User: A tyrosine is the only aromatic residue in the site on this target, a helix-turn-helix transcriptional regulator. How does this 92-residue minibinder sit against it?

Target: MKDVISGCSVEVAMNLIGGRWRLLIVSYLLEKPKRFSDLRRDIPAISQRMLTMDLRALEEAGVVQRTVYPEVPVKVVYNLTADGLRLVKVVEVVKELGLWLKQKQDPANG

Starting binder: MSEEERRRKVEELIRLAKELKEAVEGRGFSERMVVNRLYVNAKRLIEIPSFAKTLLDLLEVVEEYLKSDDERVRELLKRIREVLEELREAEQ

In silico complex, binder last:
Amino acid sequence: MKDVISGCSVEVAMNLIGGRWRLLIVSYLLEKPKRFSDLRRDIPAISQRMLTMDLRALEEAGVVQRTVYPEVPVKVVYNLTADGLRLVKVVEVVKELGLWLKQKQDPANG
Amino acid sequence: MSEEERRRKVEELIRLAKELKEAVEGRGFSERMVVNRLYVNAKRLIEIPSFAKTLLDLLEVVEEYLKSDDERVRELLKRIREVLEELREAEQ
Repeated sequence: MKDVISGCSVEVAMNLIGGRWRLLIVSYLLEKPKRFSDLRRDIPAISQRMLTMDLRALEEAGVVQRTVYPEVPVKVVYNLTADGLRLVKVVEVVKELGLWLKQKQDPANG
Repeated sequence: MSEEERRRKVEELIRLAKELKEAVEGRGFSERMVVNRLYVNAKRLIEIPSFAKTLLDLLEVVEEYLKSDDERVRELLKRIREVLEELREAEQ
């Protein structure tokens, strides 16, 4: 049996949210719409090039909407779409995992 | 509908979304976040009149996450949907 394209739902999801930064970007956009500079500030370790690439990938996937306001200087704002908002459960589960990992590292919890 | 009537409806929507946000403060992260996003985006209707369809799409997500027996939440969601449908119909 080899004919089915991999139907692993995890693999499909990782094609969208995989990598170091994409889900983190989504998590900050859950708070409010943000400018590029806001996201750079939220994630100091991300390069400008990588943030551009990940935002573009999220936009192409329909998760993020980029809005350009024609003022001087030009204002560009990124926001979650309705489809992107559906990732909130993924963010929540990942945050719970992170909390669990922190507790494992705490000597008091064993 | 008139510009004044539309403004009143948008203000009602924002008030309802804020009440919903308050009603879910004791809920989990996902429930609080989807309601927060509805509230933040509802305020954008003041400046973007054609945004009602987008908010209805967001509301559908909110409704999925708030599968609740809580009568206050259900009434708020129902009223929010009614106001958004009225705003959408007025755009046509």

Reply: The binder's second and third helices cover a nonpolar patch formed by target Leu30, Leu85 and Val88, and the second reaches the strands carrying Asn79 and that tyrosine, Tyr69. Every structure and outcome here is predicted, and none is measured.

User: What is the expected binding outcome of p.Asn41His in the second helix?

Reply: Probably diminished binding. Binder Asn41 hydrogen-bonds to target Asn79, whereas the histidine design cannot be placed reliably. The ring may be too bulky, but there are no contacts to confirm that. The starting design remains the baseline, meaning the best so far.

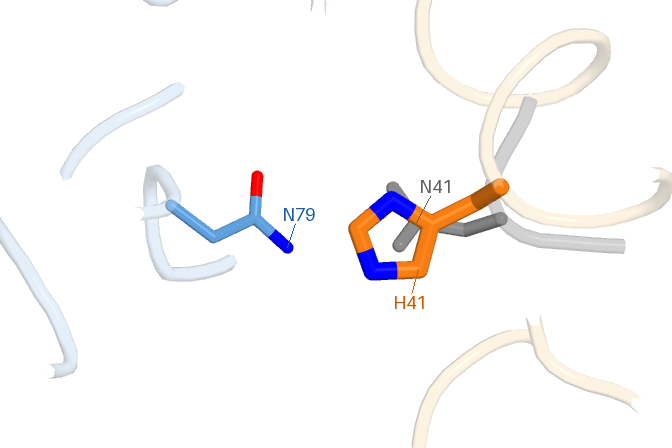
Binder p.Asn41His beside target Asn79, with the old side chain gray, the new one orange and target residues blue. Dashes in these pictures mark polar contacts in a single prediction; only those that persist from model to model count as bonds in the text.

User: Is p.Met33Leu, in the same helix, an upgrade?

Reply: No, a predicted downgrade, so methionine stays. Binder Met33 rests against target Leu30 and Val88. The leucine design has no dependable modelled position, so it is only an inference that a flexible, unbranched chain fits this patch better than a branched one.

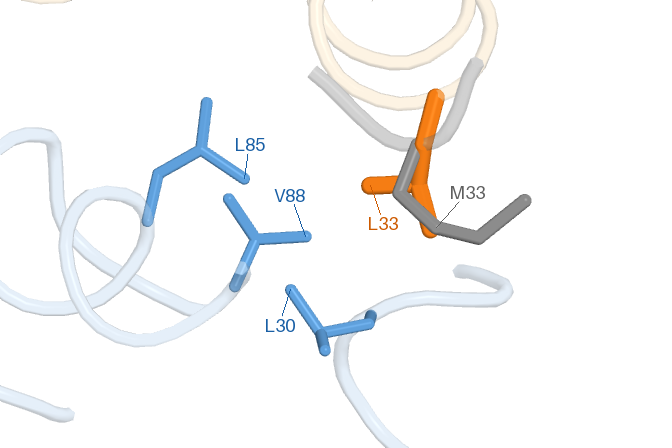
Binder p.Met33Leu with target Leu30, Leu85 and Val88.

User: Is the p.Arg44Ile design a better binder than the baseline?

Reply: Yes, it is predicted to be far better and becomes the baseline. Binder Arg44, late in the second helix, hydrogen-bonds to target Tyr69, while isoleucine only grazes Tyr69 and Asn79. Binder Ile48 gains contact with target Pro70, although binder Asn41 loses its hydrogen bond and binder Glu47 approaches the similarly charged target Glu71. These contacts hardly explain so large a gain; perhaps removing a long, charged chain lets the helix settle.

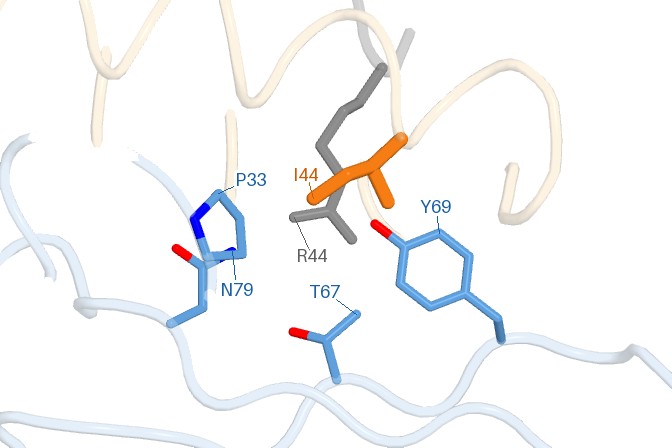
Binder p.Arg44Ile with target Pro33, Thr67, Tyr69 and Asn79.

User: Should adding p.Leu58Gln, in the third helix, make binding worse?

Reply: No, it should bind about as well as the baseline. Binder Leu58 touches target Ala82. Glutamine keeps that contact, reaches target Leu85 and hydrogen-bonds to the backbone of Leu80. Hydrogen bonds also appear elsewhere, but binder Phe29 loses target Leu30. The changes may offset each other, and the mutation is not kept.

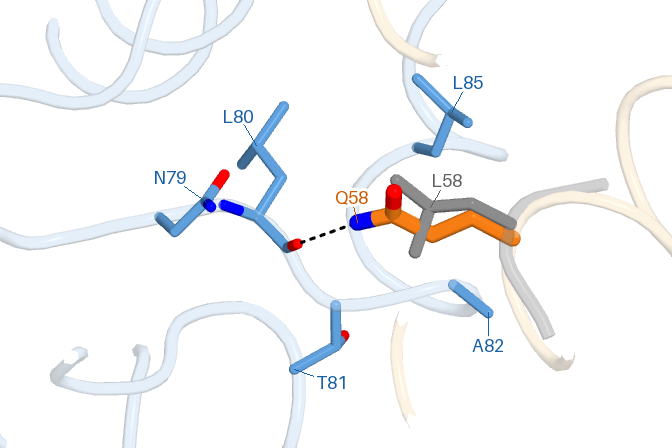
Binder p.Leu58Gln with target Leu80, Ala82 and Leu85.

User: Does the p.Phe29Arg design bind more tightly than the baseline?

Reply: No, predicted binding is weaker. Binder Phe29, early in the second helix, lies against target Leu30, Val88, Val91 and Glu92. Arginine retains only Glu92, and binder Asn36 and Ile48 lose contacts too. A charged group probably covers this largely nonpolar surface poorly, and phenylalanine stays.

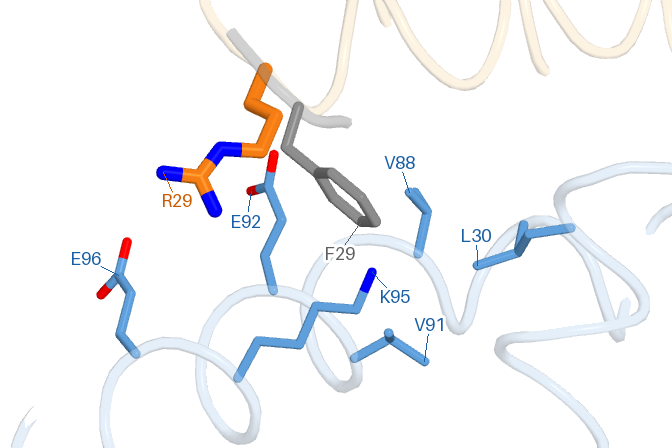
Binder p.Phe29Arg with target Leu30, Val88, Val91 and Glu92.

User: What outcome is expected from p.Phe29Leu?

Reply: Probably diminished binding, leaving the baseline unchanged. Leucine also keeps only target Glu92, losing Leu30 and both valines. Being hydrophobic is apparently insufficient, and the position seems to need the reach and breadth of a ring.

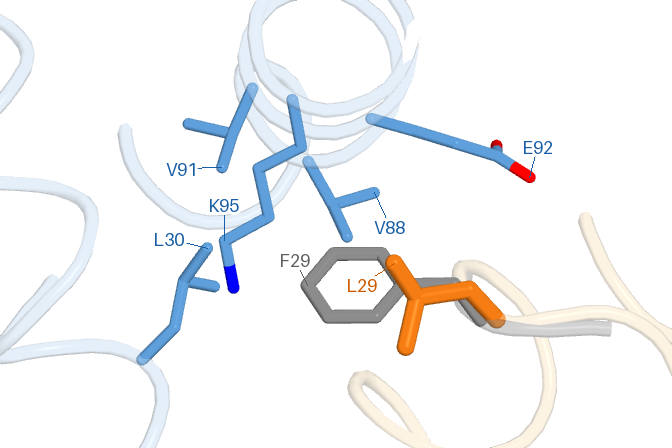
Binder p.Phe29Leu with target Leu30, Val88, Val91 and Glu92.

User: Is p.Arg37Asn, midway along the second helix, an upgrade?

Reply: Yes, a large predicted upgrade, which joins p.Arg44Ile in the baseline. Binder Arg37 stretches across target Leu30, Lys32, Pro33 and Leu85, hydrogen-bonding to Asn79 and the Leu29 backbone. Asparagine keeps Leu85 and bonds to the backbone of target Leu29 and Leu30. Binder Ile44 now meets target Lys32 and Pro33, though binder Phe29, Ile48 and Leu58 each lose a contact. A short, neutral amide plausibly suits this exposed backbone better than a long cation beside a lysine.

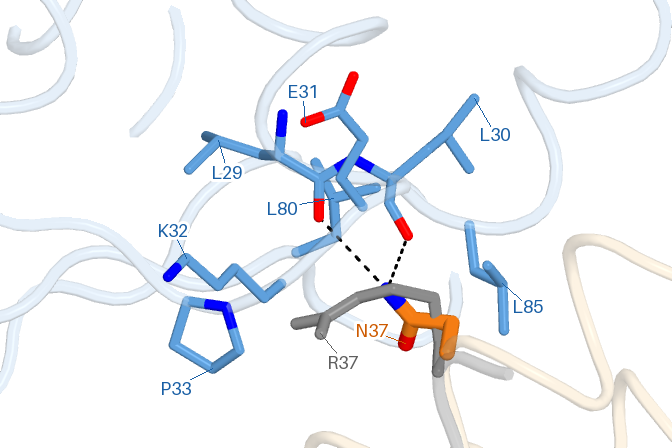
Binder p.Arg37Asn with target Leu29, Leu30, Lys32, Pro33 and Leu85.

User: On this baseline, does p.Leu58Gln make a better binder?

Reply: Yes, it is the better binder in the predictions and is carried forward. Binder Leu58 now touches target Leu85; glutamine preserves that and adds a hydrogen bond to the target's Leu80 backbone. Binder Asn37 loses its backbone bonds, while binder Asn36 gains one to target Leu30 and binder Phe51 meets target Asn79. The same mutation makes no clear difference alongside Arg37, so its value seems to depend on how neighbouring residues seat the binder.

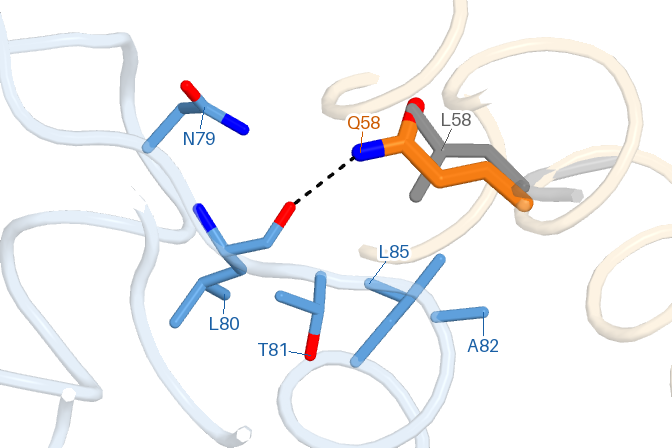
Binder p.Leu58Gln with target Asn79, Leu80 and Leu85.

User: Should p.Glu47Asp, at the end of the second helix, bind worse than the baseline?

Reply: No, it is expected to bind about the same and is not kept. Both side chains touch target Tyr69, and the shorter aspartate avoids the close approach to negatively charged target Glu71. That repulsion presumably costs little.

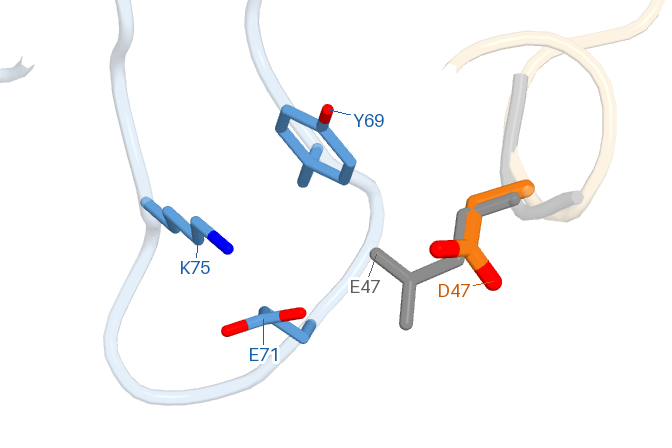
Binder p.Glu47Asp with target Tyr69, Glu71 and Lys75.

User: Does p.Glu64Trp, in the third helix, tighten binding?

Reply: No, computed binding is essentially unchanged, so glutamate stays. Binder Glu64 forms a salt bridge with target Arg86, whereas tryptophan finds no lasting partner. The bridge seems to contribute little, as is common when water competes for surface charges.

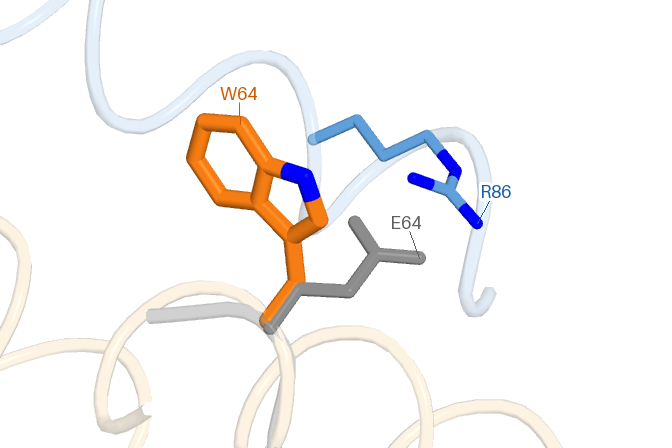
Binder p.Glu64Trp with target Arg86.

User: What is the expected outcome of p.Gln58Phe?

Reply: Probably greatly diminished binding, so glutamine stays. Phenylalanine lies against target Leu80, Thr81 and Ala82 but gives up the backbone hydrogen bond and the Leu85 contact. Binder Phe51 also loses target Asn79, and binder Thr54 loses its bond to target Gln65. Since leucine is tolerated here without a hydrogen bond, the rigid ring's bulk is probably part of the problem.

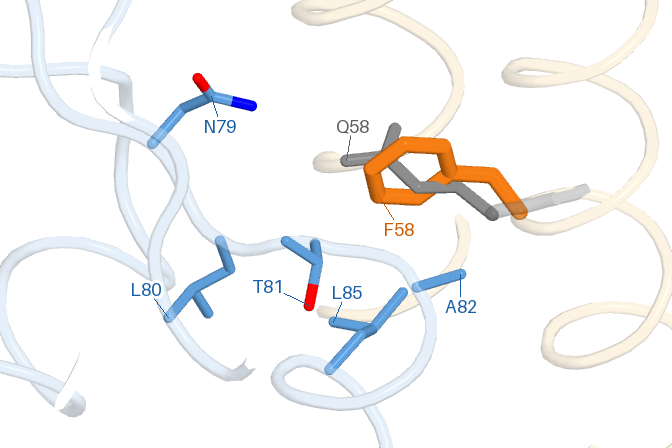
Binder p.Gln58Phe with target Leu80, Thr81, Ala82 and Leu85.

User: Is p.Phe51Tyr, early in the third helix, an upgrade?

Reply: No, it is modelled as a downgrade and dropped. Tyrosine keeps phenylalanine's contact with target Asn79 and adds a hydrogen bond to it. However, binder Ile44 leaves target Pro33, and binder Thr54 loses its bond to target Gln65. Accommodating the hydroxyl may shift the binder at a cost the new bond cannot repay.

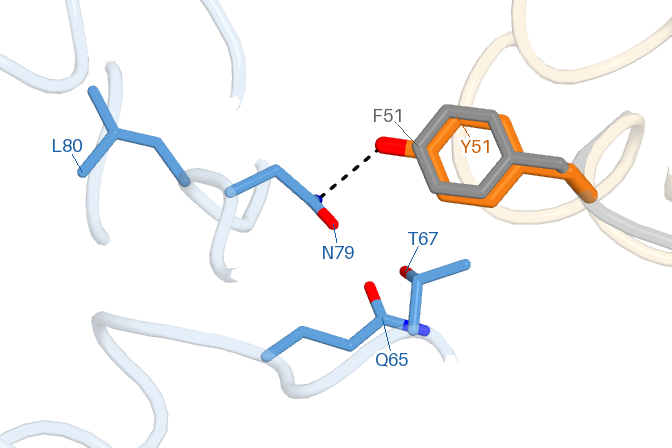
Binder p.Phe51Tyr with target Gln65, Thr67 and Asn79.

User: Is the p.Asn37Leu design a better binder than the baseline?

Reply: No, it is predicted to be poorer, and asparagine stays. In the baseline, binder Asn37 touches target Leu85, while leucine meets target Leu30 and Lys32 instead. Binder Asn36 loses its bond to the target's Leu30 backbone, and binder Val40 and Ile44 both leave target Pro33. Taken with the arginine result, this suggests that the position suits something both compact and polar.

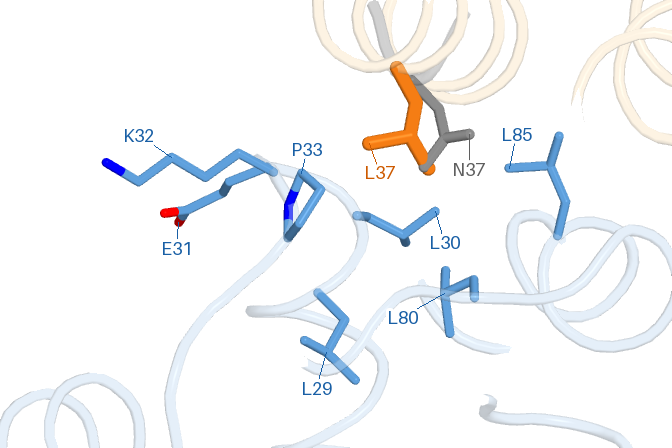
Binder p.Asn37Leu with target Leu30, Lys32, Pro33 and Leu85.

User: Should the p.Phe51Ser design bind worse than the baseline?

Reply: Yes, far worse by prediction, so it is set aside. The binder's phenylalanine leans on target Asn79, but serine makes no persistent contact. Binder Asn36, Val40 and Glu47 also lose contacts, although binder Asn41 regains its bond to Asn79. The ring probably braces the binder against the target's strands, a gap serine is too small to span.

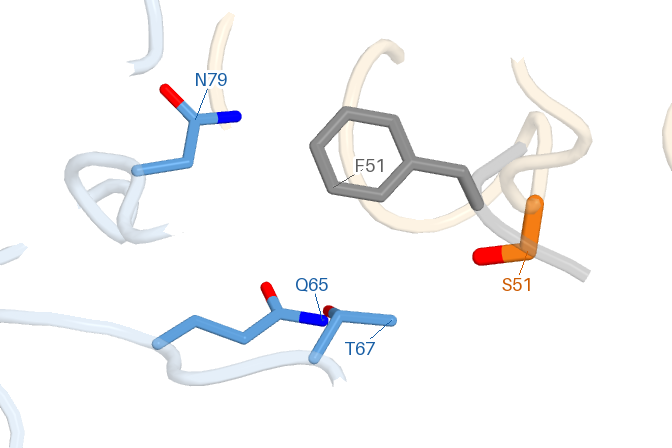
Binder p.Phe51Ser with target Gln65, Thr67 and Asn79.

User: Does p.Val40Gly, in the second helix, give tighter binding?

Reply: No, predicted binding is essentially unchanged, and valine stays. Binder Val40 rests on target Lys32 and Pro33, whereas glycine only brushes Pro33. This side chain's packing against the loop appears dispensable.

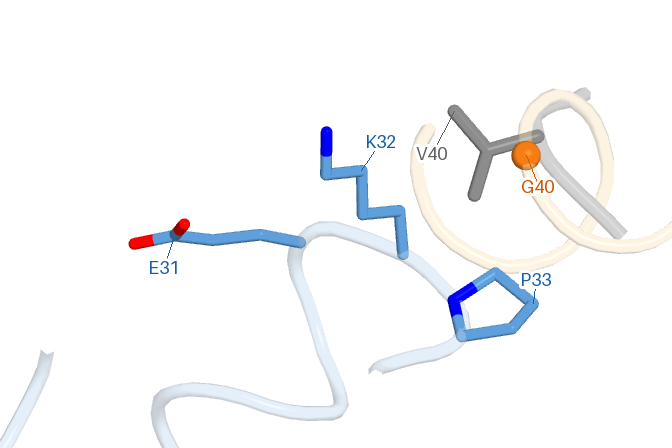
Binder p.Val40Gly with target Glu31, Lys32 and Pro33.

User: What binding outcome is expected from p.Phe29Trp?

Reply: Probably unchanged binding, so the baseline stands. Binder Phe29 here touches target Val88, Val91, Glu92 and Lys95; tryptophan keeps them all and adds Leu30. Compared with arginine and leucine, either aromatic ring seems broad enough to cover the patch.

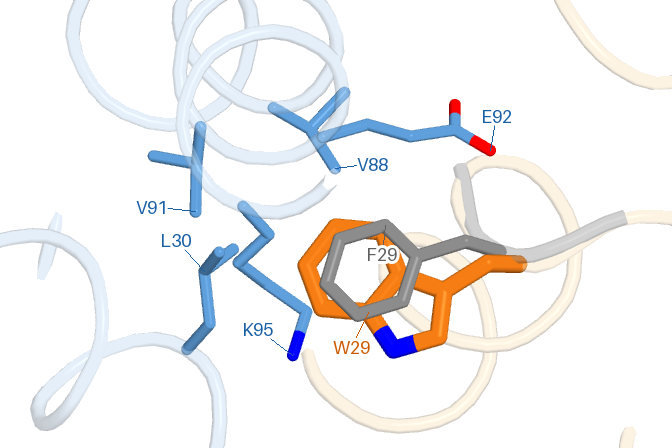
Binder p.Phe29Trp with target Leu30, Val88, Val91, Glu92 and Lys95.

User: Which design is best overall?

Reply: The one combining p.Arg37Asn, p.Arg44Ile and p.Leu58Gln. It is predicted to bind far better than the start, with a confidently modelled interface.

Its sequence: MSEEERRRKVEELIRLAKELKEAVEGRGFSERMVVNNLYVNAKILIEIPSFAKTLLDQLEVVEEYLKSDDERVRELLKRIREVLEELREAEQ

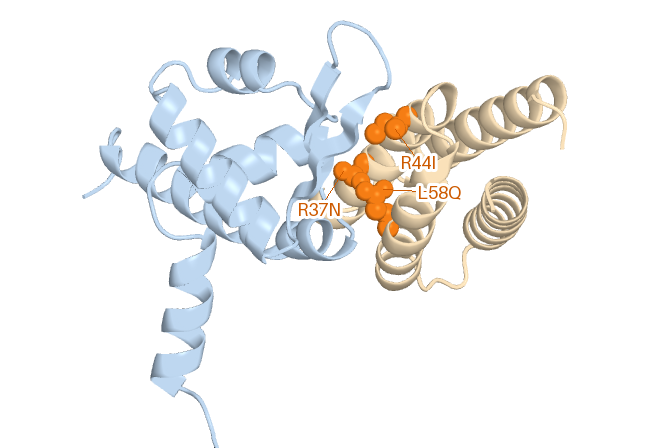
The whole final complex, with the target pale blue, the binder pale orange and the side chains that differ from the start as orange spheres.

User: What does this target want from a binder?

Reply: The predictions favor an aromatic ring at binder position 29, over target Val88 and Val91, and methionine at 33, against target Leu30. Along the same helix they prefer a compact, polar asparagine at 37, asparagine over histidine at 41, and isoleucine at 44, near target Pro33. On the third helix they favor phenylalanine at 51, against target Asn79, and, once binder Asn37 is present, glutamine at 58, bonding to the target's Leu80 backbone.

Binder positions 40, 47 and 64 tolerate the substitutions tried. The predictions argue against arginine at 29, 37 or 44 and leucine at 29, 33 or 37. They also disfavor tyrosine at 51, and strongly disfavor serine there or phenylalanine at 58.